Substitutions in a nanobody directed at a Kribbella DUF7674 domain-containing protein

Target sequence: MITFAQLPSLLVEWFQSAEEPVRTLIRERPGEGAVLTFGIVSECFWWGIFEPALRVHDVDVIVRCLRVAERLLDEGDQVIQDALVVRVLDYLSDPSWQEVVRLYSGPKA

Starting nanobody, numbered sequentially along the chain: QVQLAETGGGLVQPGGARTLSCAASESVSSYDALGWYRQAPGKPRELVAEIYGRGITTYGDSLKGRFTISRDNAANTVNLQMNNLAPEDTALYYCNALVFGPGGTLDYWGQGTQVTVSS

Here is the predicted structure of the unmutated complex.
Amino acid sequence: MITFAQLPSLLVEWFQSAEEPVRTLIRERPGEGAVLTFGIVSECFWWGIFEPALRVHDVDVIVRCLRVAERLLDEGDQVIQDALVVRVLDYLSDPSWQEVVRLYSGPKA
Amino acid sequence: QVQLAETGGGLVQPGGARTLSCAASESVSSYDALGWYRQAPGKPRELVAEIYGRGITTYGDSLKGRFTISRDNAANTVNLQMNNLAPEDTALYYCNALVFGPGGTLDYWGQGTQVTVSS
Repeated sequence: MITFAQLPSLLVEWFQSAEEPVRTLIRERPGEGAVLTFGIVSECFWWGIFEPALRVHDVDVIVRCLRVAERLLDEGDQVIQDALVVRVLDYLSDPSWQEVVRLYSGPKA
Repeated sequence: QVQLAETGGGLVQPGGARTLSCAASESVSSYDALGWYRQAPGKPRELVAEIYGRGITTYGDSLKGRFTISRDNAANTVNLQMNNLAPEDTALYYCNALVFGPGGTLDYWGQGTQVTVSS
């Protein structure tokens, strides 16, 4: 099981470009605990990586983001799963992204 | 611009109860977290309670059980029920909202409402 405390370092491991946004968020909000996970998922993952990839149709990055989201929904703790549902899955329900999601997602998305 | 307006402060007798309310100019469902903080004179501001996600709550040390945070989507408010108040609960209470957006993290603060517990 992936815990919300592990997520910041894992996101940077999965996406090197997340290093500075993740570092900045943690530096600006020390001691935020579980609520910081919403910042990691929304600000760093969705707005920082996934949405830009969708906007420019970067298929390789889109597929990686979908696989990461599916893994987090499957292996993440309750805080991670809640953040994924409230932010990433909600955003992906937009009709603009439905075809992309259908083409590249697995059963968890 | 996001605006937060606190109400419900005032003078309370020890052992009493009070509900603080925070009205938001945007839908409360659009924020990543909503919370209450307090600051007594000469002390740092501290977390009282916050609510985020689909209803996950966090409370400051020793406040769980006496204080309860809730969201009211119909009234577009976040509320703090305070029970069994004591003089140490005397403080300026602030509403706070967090957004983790494309431009970074945004904090919004109300002007605060004073709660005074007299002995």

None of these binders has been made or assayed, and all structures and binding effects are computed predictions.

Round 1. Phe100→Leu/Gly104→Ser alters CDR3 of the starting design, the initial reference. Phe100 packs against target Leu25, Phe38 and Gly39 and makes a backbone hydrogen bond to Ser42, while Gly104 grazes target Glu43. For this pair, the model expects binding to fall. No reliable pose emerges, and the reference stays. Leucine may fit the site less well than a flat phenyl ring, although the two effects cannot be separated.

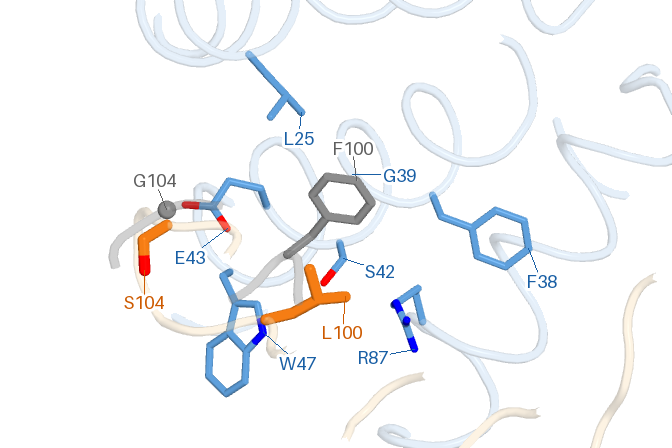
Phe100→Leu/Gly104→Ser near target Phe38, Gly39 and Glu43, with old side chains gray, new ones orange and target residues blue. Only one of the repeated predictions is pictured each time, with dashes for its possible hydrogen bonds; the discussion ignores those that don't recur across predictions.

Round 2. Phe100→Asn/Asp107→Trp replaces the same ring along with a CDR3 aspartate that forms a salt bridge with target Arg29. The variant is predicted to show weaker binding than the reference. It cannot be placed with confidence and is dropped. Putting a polar amide against a nonpolar patch and removing a charge pair could each contribute.

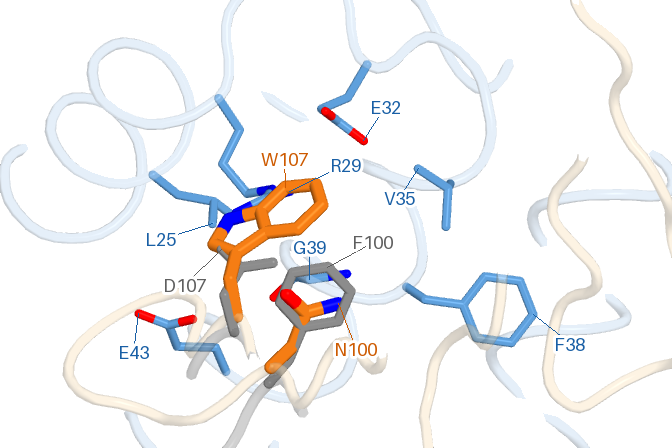
Phe100→Asn/Asp107→Trp, overlaid on the reference pose, with target Leu25, Arg29 and Phe38.

Round 3. Phe100→Tyr/Gly101→Arg adds a hydroxyl to the ring on target Phe38 and Gly39, and a long side chain where Gly101 brushes target Glu43 and Trp47. The short version of the prediction: likely worse binding. The pose is uncertain, and neither substitution is kept. The hydroxyl may be hard to bury, or the loop may need glycine's flexibility.

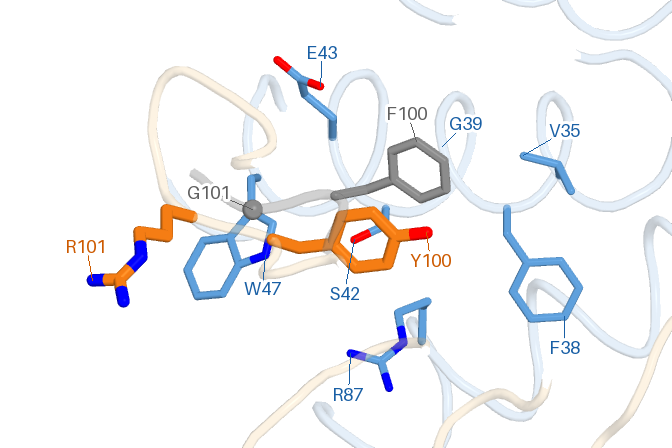
Phe100→Tyr/Gly101→Arg with target Phe38, Gly39, Glu43 and Trp47.

Round 4. Ala33→Val/Pro102→Arg changes a CDR1 residue in faint contact with target Val35 and a CDR3 residue resting on target Trp47. This variant is modelled as a stronger binder and becomes the reference. Val33 still only skims Val35, while Arg102 keeps the Trp47 contact and forms a salt bridge with target Glu51, despite the like charge of target Arg55 nearby. Binder Ile56 gains packing on target Phe38, and binder Glu50 is no longer close to the like-charged target Glu32. The salt bridge plausibly helps, but neither substitution is examined alone.

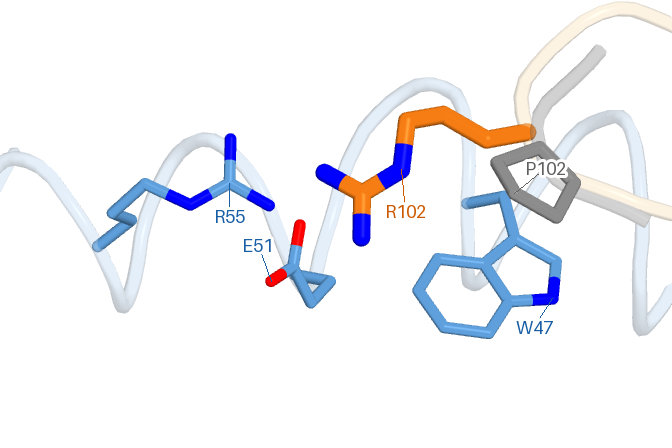
Pro102→Arg with target Trp47, Glu51 and Arg55.

Round 5. Ile56→Ala shortens a CDR2 side chain that lies against target Phe38 and Asp82. As a variant of the reference, it is predicted to be a much weaker binder of the target. No dependable pose remains, so Ile56 is retained. In this arrangement of CDR2, the larger side chain probably supplies packing that a methyl group cannot.

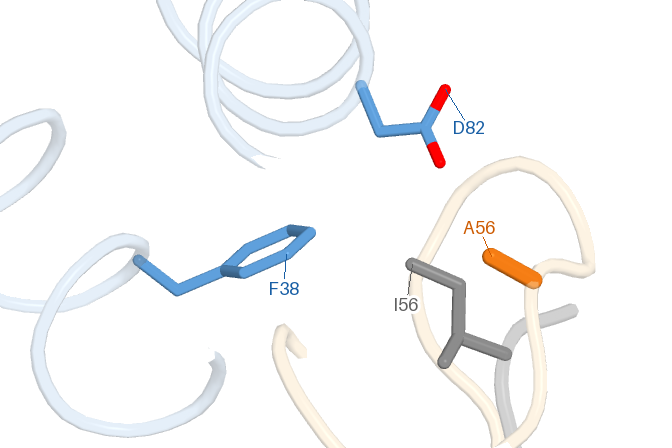
Ile56→Ala with target Phe38 and Asp82.

Round 6. Glu50→Asp removes one methylene from a CDR2 residue at the fringe of target Val35. Taken alone, the variant may well bind as tightly as the reference, by the model's estimate. Asp50 has no persistent target contact, and binder Ile56 loses its packing on target Phe38. Position 50 appears to contribute little in this pose, and the reference is unchanged.

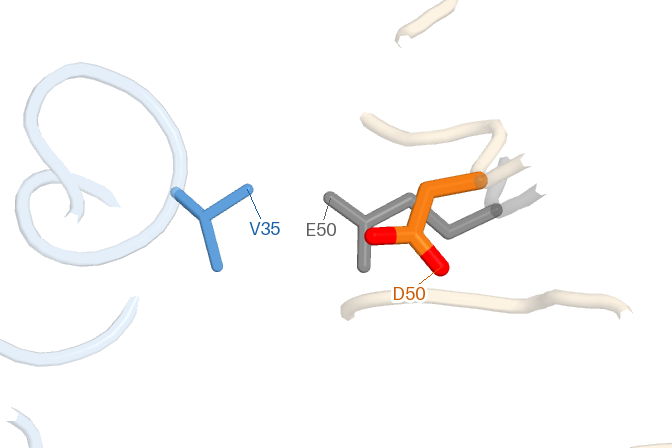
Glu50→Asp with target Val35.

Round 7. Tyr52→Thr/Ile56→Ala/Thr58→Asn/Thr105→Ile changes three CDR2 positions and one in CDR3. Tyr52 packs on target Val35 and Phe38, Ile56 sits on Phe38 and Asp82, Thr58 makes no stable contact, and Thr105 hydrogen bonds to target Glu43. For this set, the model expects binding to rise, and all four are carried forward.

The pose shifts. Thr52 lies against target Phe38 and Asp82 and hydrogen bonds to the latter. Ala56 meets target Gln78 and Val79, with a backbone hydrogen bond to Asp82. Asn58 reaches target Phe4, and Ile105 rests on target Arg29. In CDR1, Asp32 and Val33 gain packing on Phe38, and Val33 also on target Ala34. Binder Phe100 loses its Leu25 contact and Ser42 bond, and Arg102 loses its salt bridge. Smaller residues at 52 and 56 may together let CDR2 settle differently, which would explain why Ala56 is tolerated here but not alone.

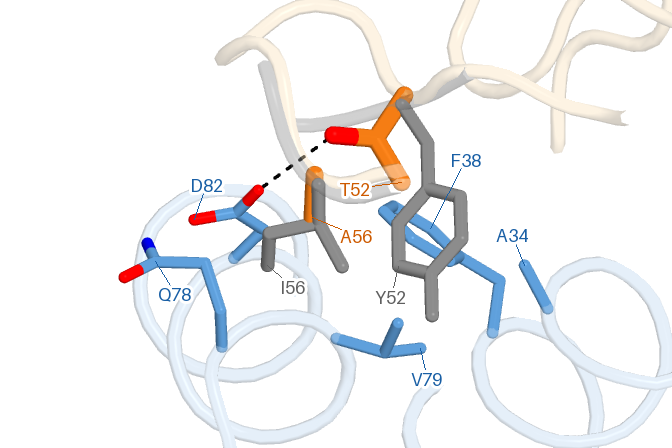
Tyr52→Thr/Ile56→Ala, with the earlier binder overlaid on the new pose, beside target Phe38, Gln78, Val79 and Asp82.

Round 8. Asn58→Asp/Gly103→His puts a charge on the CDR2 residue contacting target Phe4 and enlarges a CDR3 glycine that grazes target Glu43 and Trp47. The variant is expected to show far weaker binding than the reference. Its placement is unreliable, and it is set aside. A carboxylate may be unwelcome beside the aromatic ring, or histidine may crowd the loop.

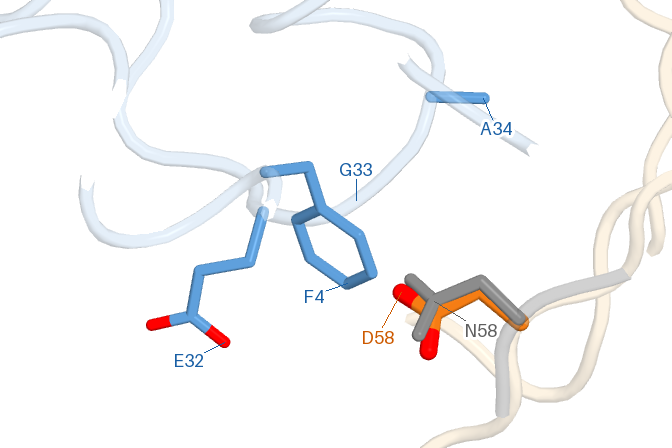
Asn58→Asp with target Phe4, Glu32, Gly33 and Ala34.

Round 9. Gly55→Asp/Gly104→Ser replaces glycines in CDR2 and CDR3 that lightly touch target Asp82 and Glu43, respectively. In brief, the prediction is for little change, and the reference stands. Both new residues remain peripheral. Binder Arg54 gains a backbone hydrogen bond to target Gln78 while Ala56 loses its bond to Asp82, an exchange that may roughly balance. The tolerance of Ser104 here points toward Leu100 as the likelier liability in round 1.

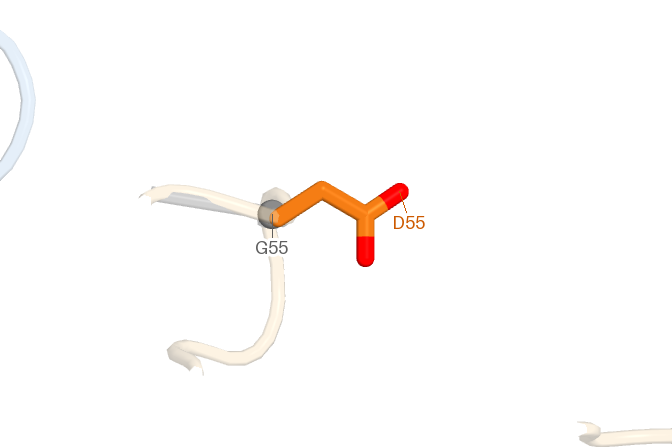
Gly55→Asp, with no target residue near enough to be drawn.

Round 10. Asp32→Phe/Gly101→Lys replaces a CDR1 residue that packs on target Phe38 and pairs with target Arg87, along with the glycine skimming target Glu43 and Trp47. The variant is computed to be a far weaker binder than the reference. It has no convincing pose and is discarded. Phenylalanine cannot form the salt bridge, and a long side chain at 101 may again disturb CDR3.

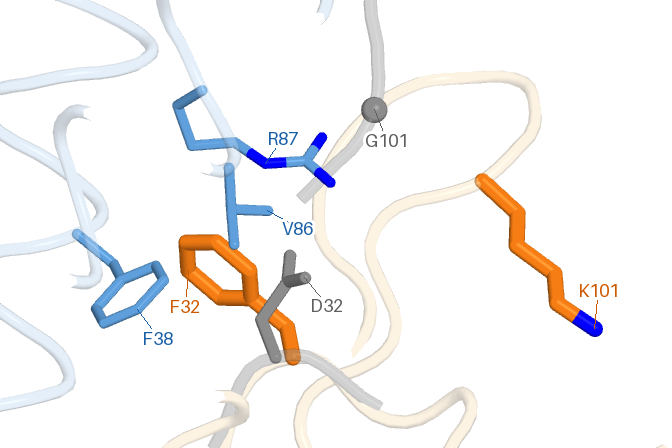
Asp32→Phe/Gly101→Lys, overlaid on the reference pose, with target Phe38, Val86 and Arg87.

Round 11. Thr52→Tyr restores the starting residue where threonine contacts target Phe38 and hydrogen bonds to target Asp82. As a variant of the reference, it is predicted to be a much poorer binder. The model finds no trustworthy pose, and Thr52 stays. The shifted interface probably lacks room for the ring that the original pose accommodated, and threonine's short hydroxyl seems better placed for Asp82.

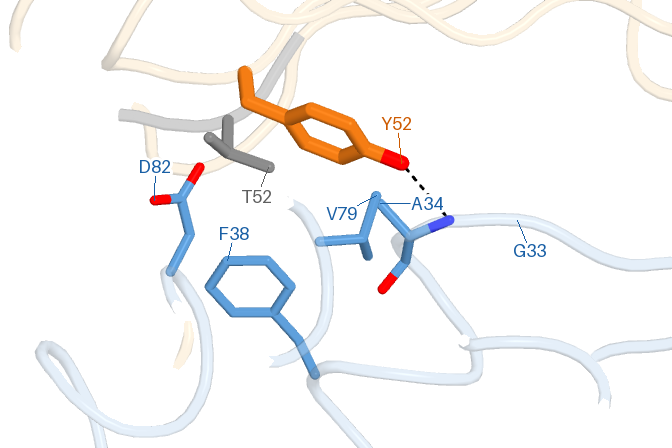
Thr52→Tyr with target Phe38, Val79 and Asp82.

Round 12. Tyr31→Phe/Gly104→Asn changes a CDR1 residue with no lasting target contact and the CDR3 glycine at the edge of target Glu43. This variant may well bind more tightly, according to the model, and it becomes the reference. Phe31 remains off the target, Asn104 only brushes Glu43, and binder Arg102 comes near the like-charged target Arg55. These contacts do not explain the gain.

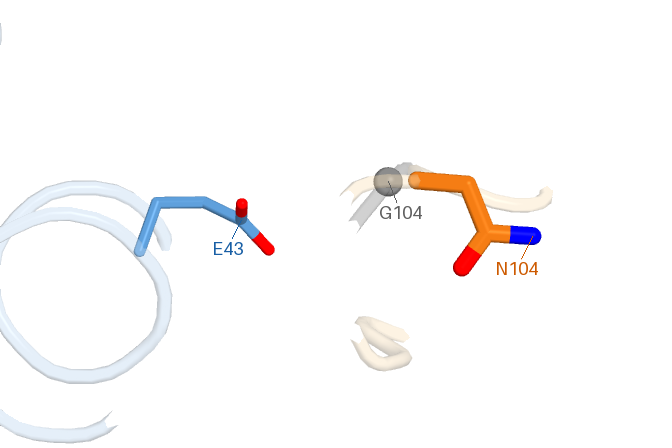
Gly104→Asn with target Glu43.

Round 13. Val99→Ile adds a methylene to a CDR3 residue that makes no regular contact with the target. For this substitution, the model expects binding to hold. Ile99 likewise stays clear of the target, which probably accounts for the neutral result, and Val99 is retained.

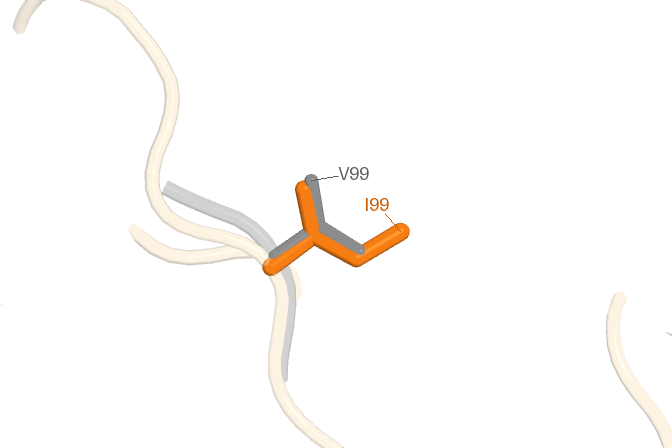
Val99→Ile, with no target residue within drawing distance.

Round 14. Ala56→Lys/Gly101→Ile/Gly103→Val/Asp107→Leu alters CDR2 and CDR3 together. Ala56 packs on target Gln78 and Val79 and bonds through the backbone to Asp82. Both glycines lightly touch target Glu43 and Trp47, Gly101 also Ser42, and Asp107 grazes target Arg29. The variant is predicted to show much weaker binding than the reference. No secure pose is found, and nothing is kept. Lysine may crowd the Ala56 site and β-branched residues may strain CDR3, but no single cause is isolated.

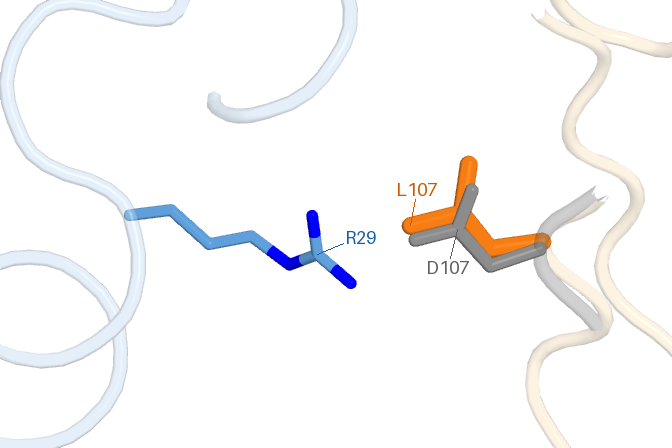
Asp107→Leu, overlaid on the reference pose, with target Arg29.

Round 15. Leu98→Val shortens a CDR3 side chain that packs on target Val35. The computed result in short: likely better binding. Val98 joins the reference and keeps the same contact, with nothing gained elsewhere. The smaller residue may fit more comfortably or steady the base of the loop, though the contacts do not show why it helps.

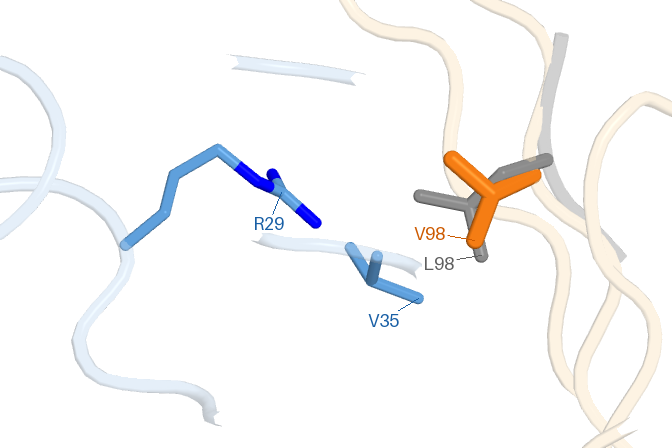
Leu98→Val with target Arg29 and Val35.

Round 16. Gly53→Lys/Ile105→Arg introduces positive charges at a CDR2 position without steady target contact and a CDR3 position resting on target Arg29. The variant is predicted to be a stronger binder than the reference and replaces it. Lys53 packs on target Val86, Arg105 packs on target Val35, and binder Gly101 gains a backbone hydrogen bond to target Trp47. Binder Gly103 loses a backbone bond to target Glu43, and Asp107 loses a salt bridge to Arg29. Neither new charge forms a salt bridge, so any direct benefit may come from the side chains' aliphatic stems.

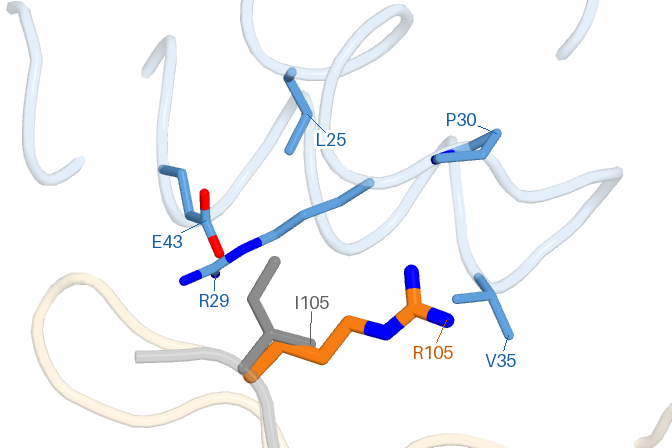
Ile105→Arg with target Arg29, Val35 and Glu43.

Round 17. Glu50→Phe/Phe100→Asp changes CDR2 and CDR3. Glu50 now lies against target Gly33 and Ala34 and hydrogen bonds to the Ala34 backbone. Phe100 covers target Val35, Phe38, Gly39 and Ser42, with a backbone hydrogen bond to Arg87. As a variant of the reference, the pair is expected to be a far weaker binder. It yields no credible pose and is not kept. Burying a charge in the Phe100 site is probably costly, and Phe50 cannot supply glutamate's hydrogen bond.

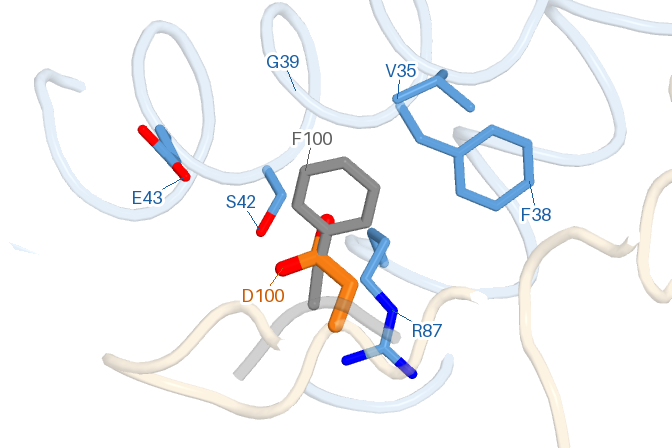
Phe100→Asp, overlaid on the reference pose, with target Val35, Phe38, Gly39 and Ser42.

The best design overall is that of round 16, which has a confidently modelled interface and is predicted to bind far better than the starting nanobody.

Final sequence: QVQLAETGGGLVQPGGARTLSCAASESVSSFDVLGWYRQAPGKPRELVAEITKRGATNYGDSLKGRFTISRDNAANTVNLQMNNLAPEDTALYYCNAVVFGRGNRLDYWGQGTQVTVSS

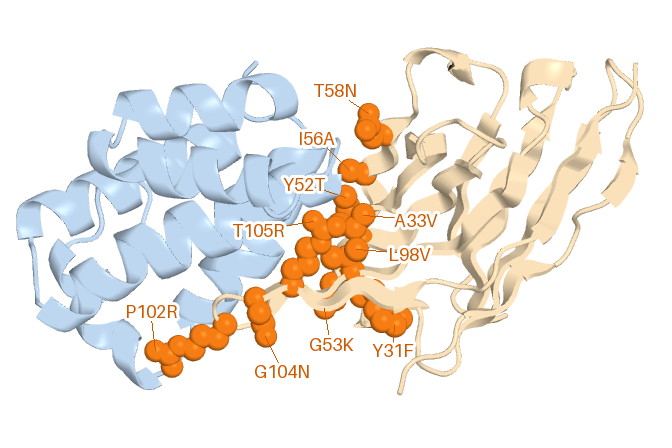
The final complex, with the target pale blue, the binder pale orange and side chains that differ from the start as orange spheres.

The predictions favor a binder that covers the nonpolar helical patch of target Ala34, Val35, Phe38 and Gly39 with a phenyl ring at binder position 100 and compact valines at 33 and 98. Beside that patch they favor polar partners: binder Asp32 for target Arg87, Glu50 for the target Ala34 backbone, and Thr52, Arg54 and the Ala56 backbone for target Asp82. At the rim, binder Arg102, Lys53 and Arg105 lay long side chains on target Trp47, Val86 and Val35, respectively, and neutral Asn58 meets target Phe4.

The predictions disfavor a bulky ring at 52 once the pose has shifted, and shrinking 56 while Tyr52 remains. They also argue against replacing Phe100, enlarging Gly101 or Gly103, removing the charge at 32 or adding one at 58, although each of these is seen only alongside other substitutions.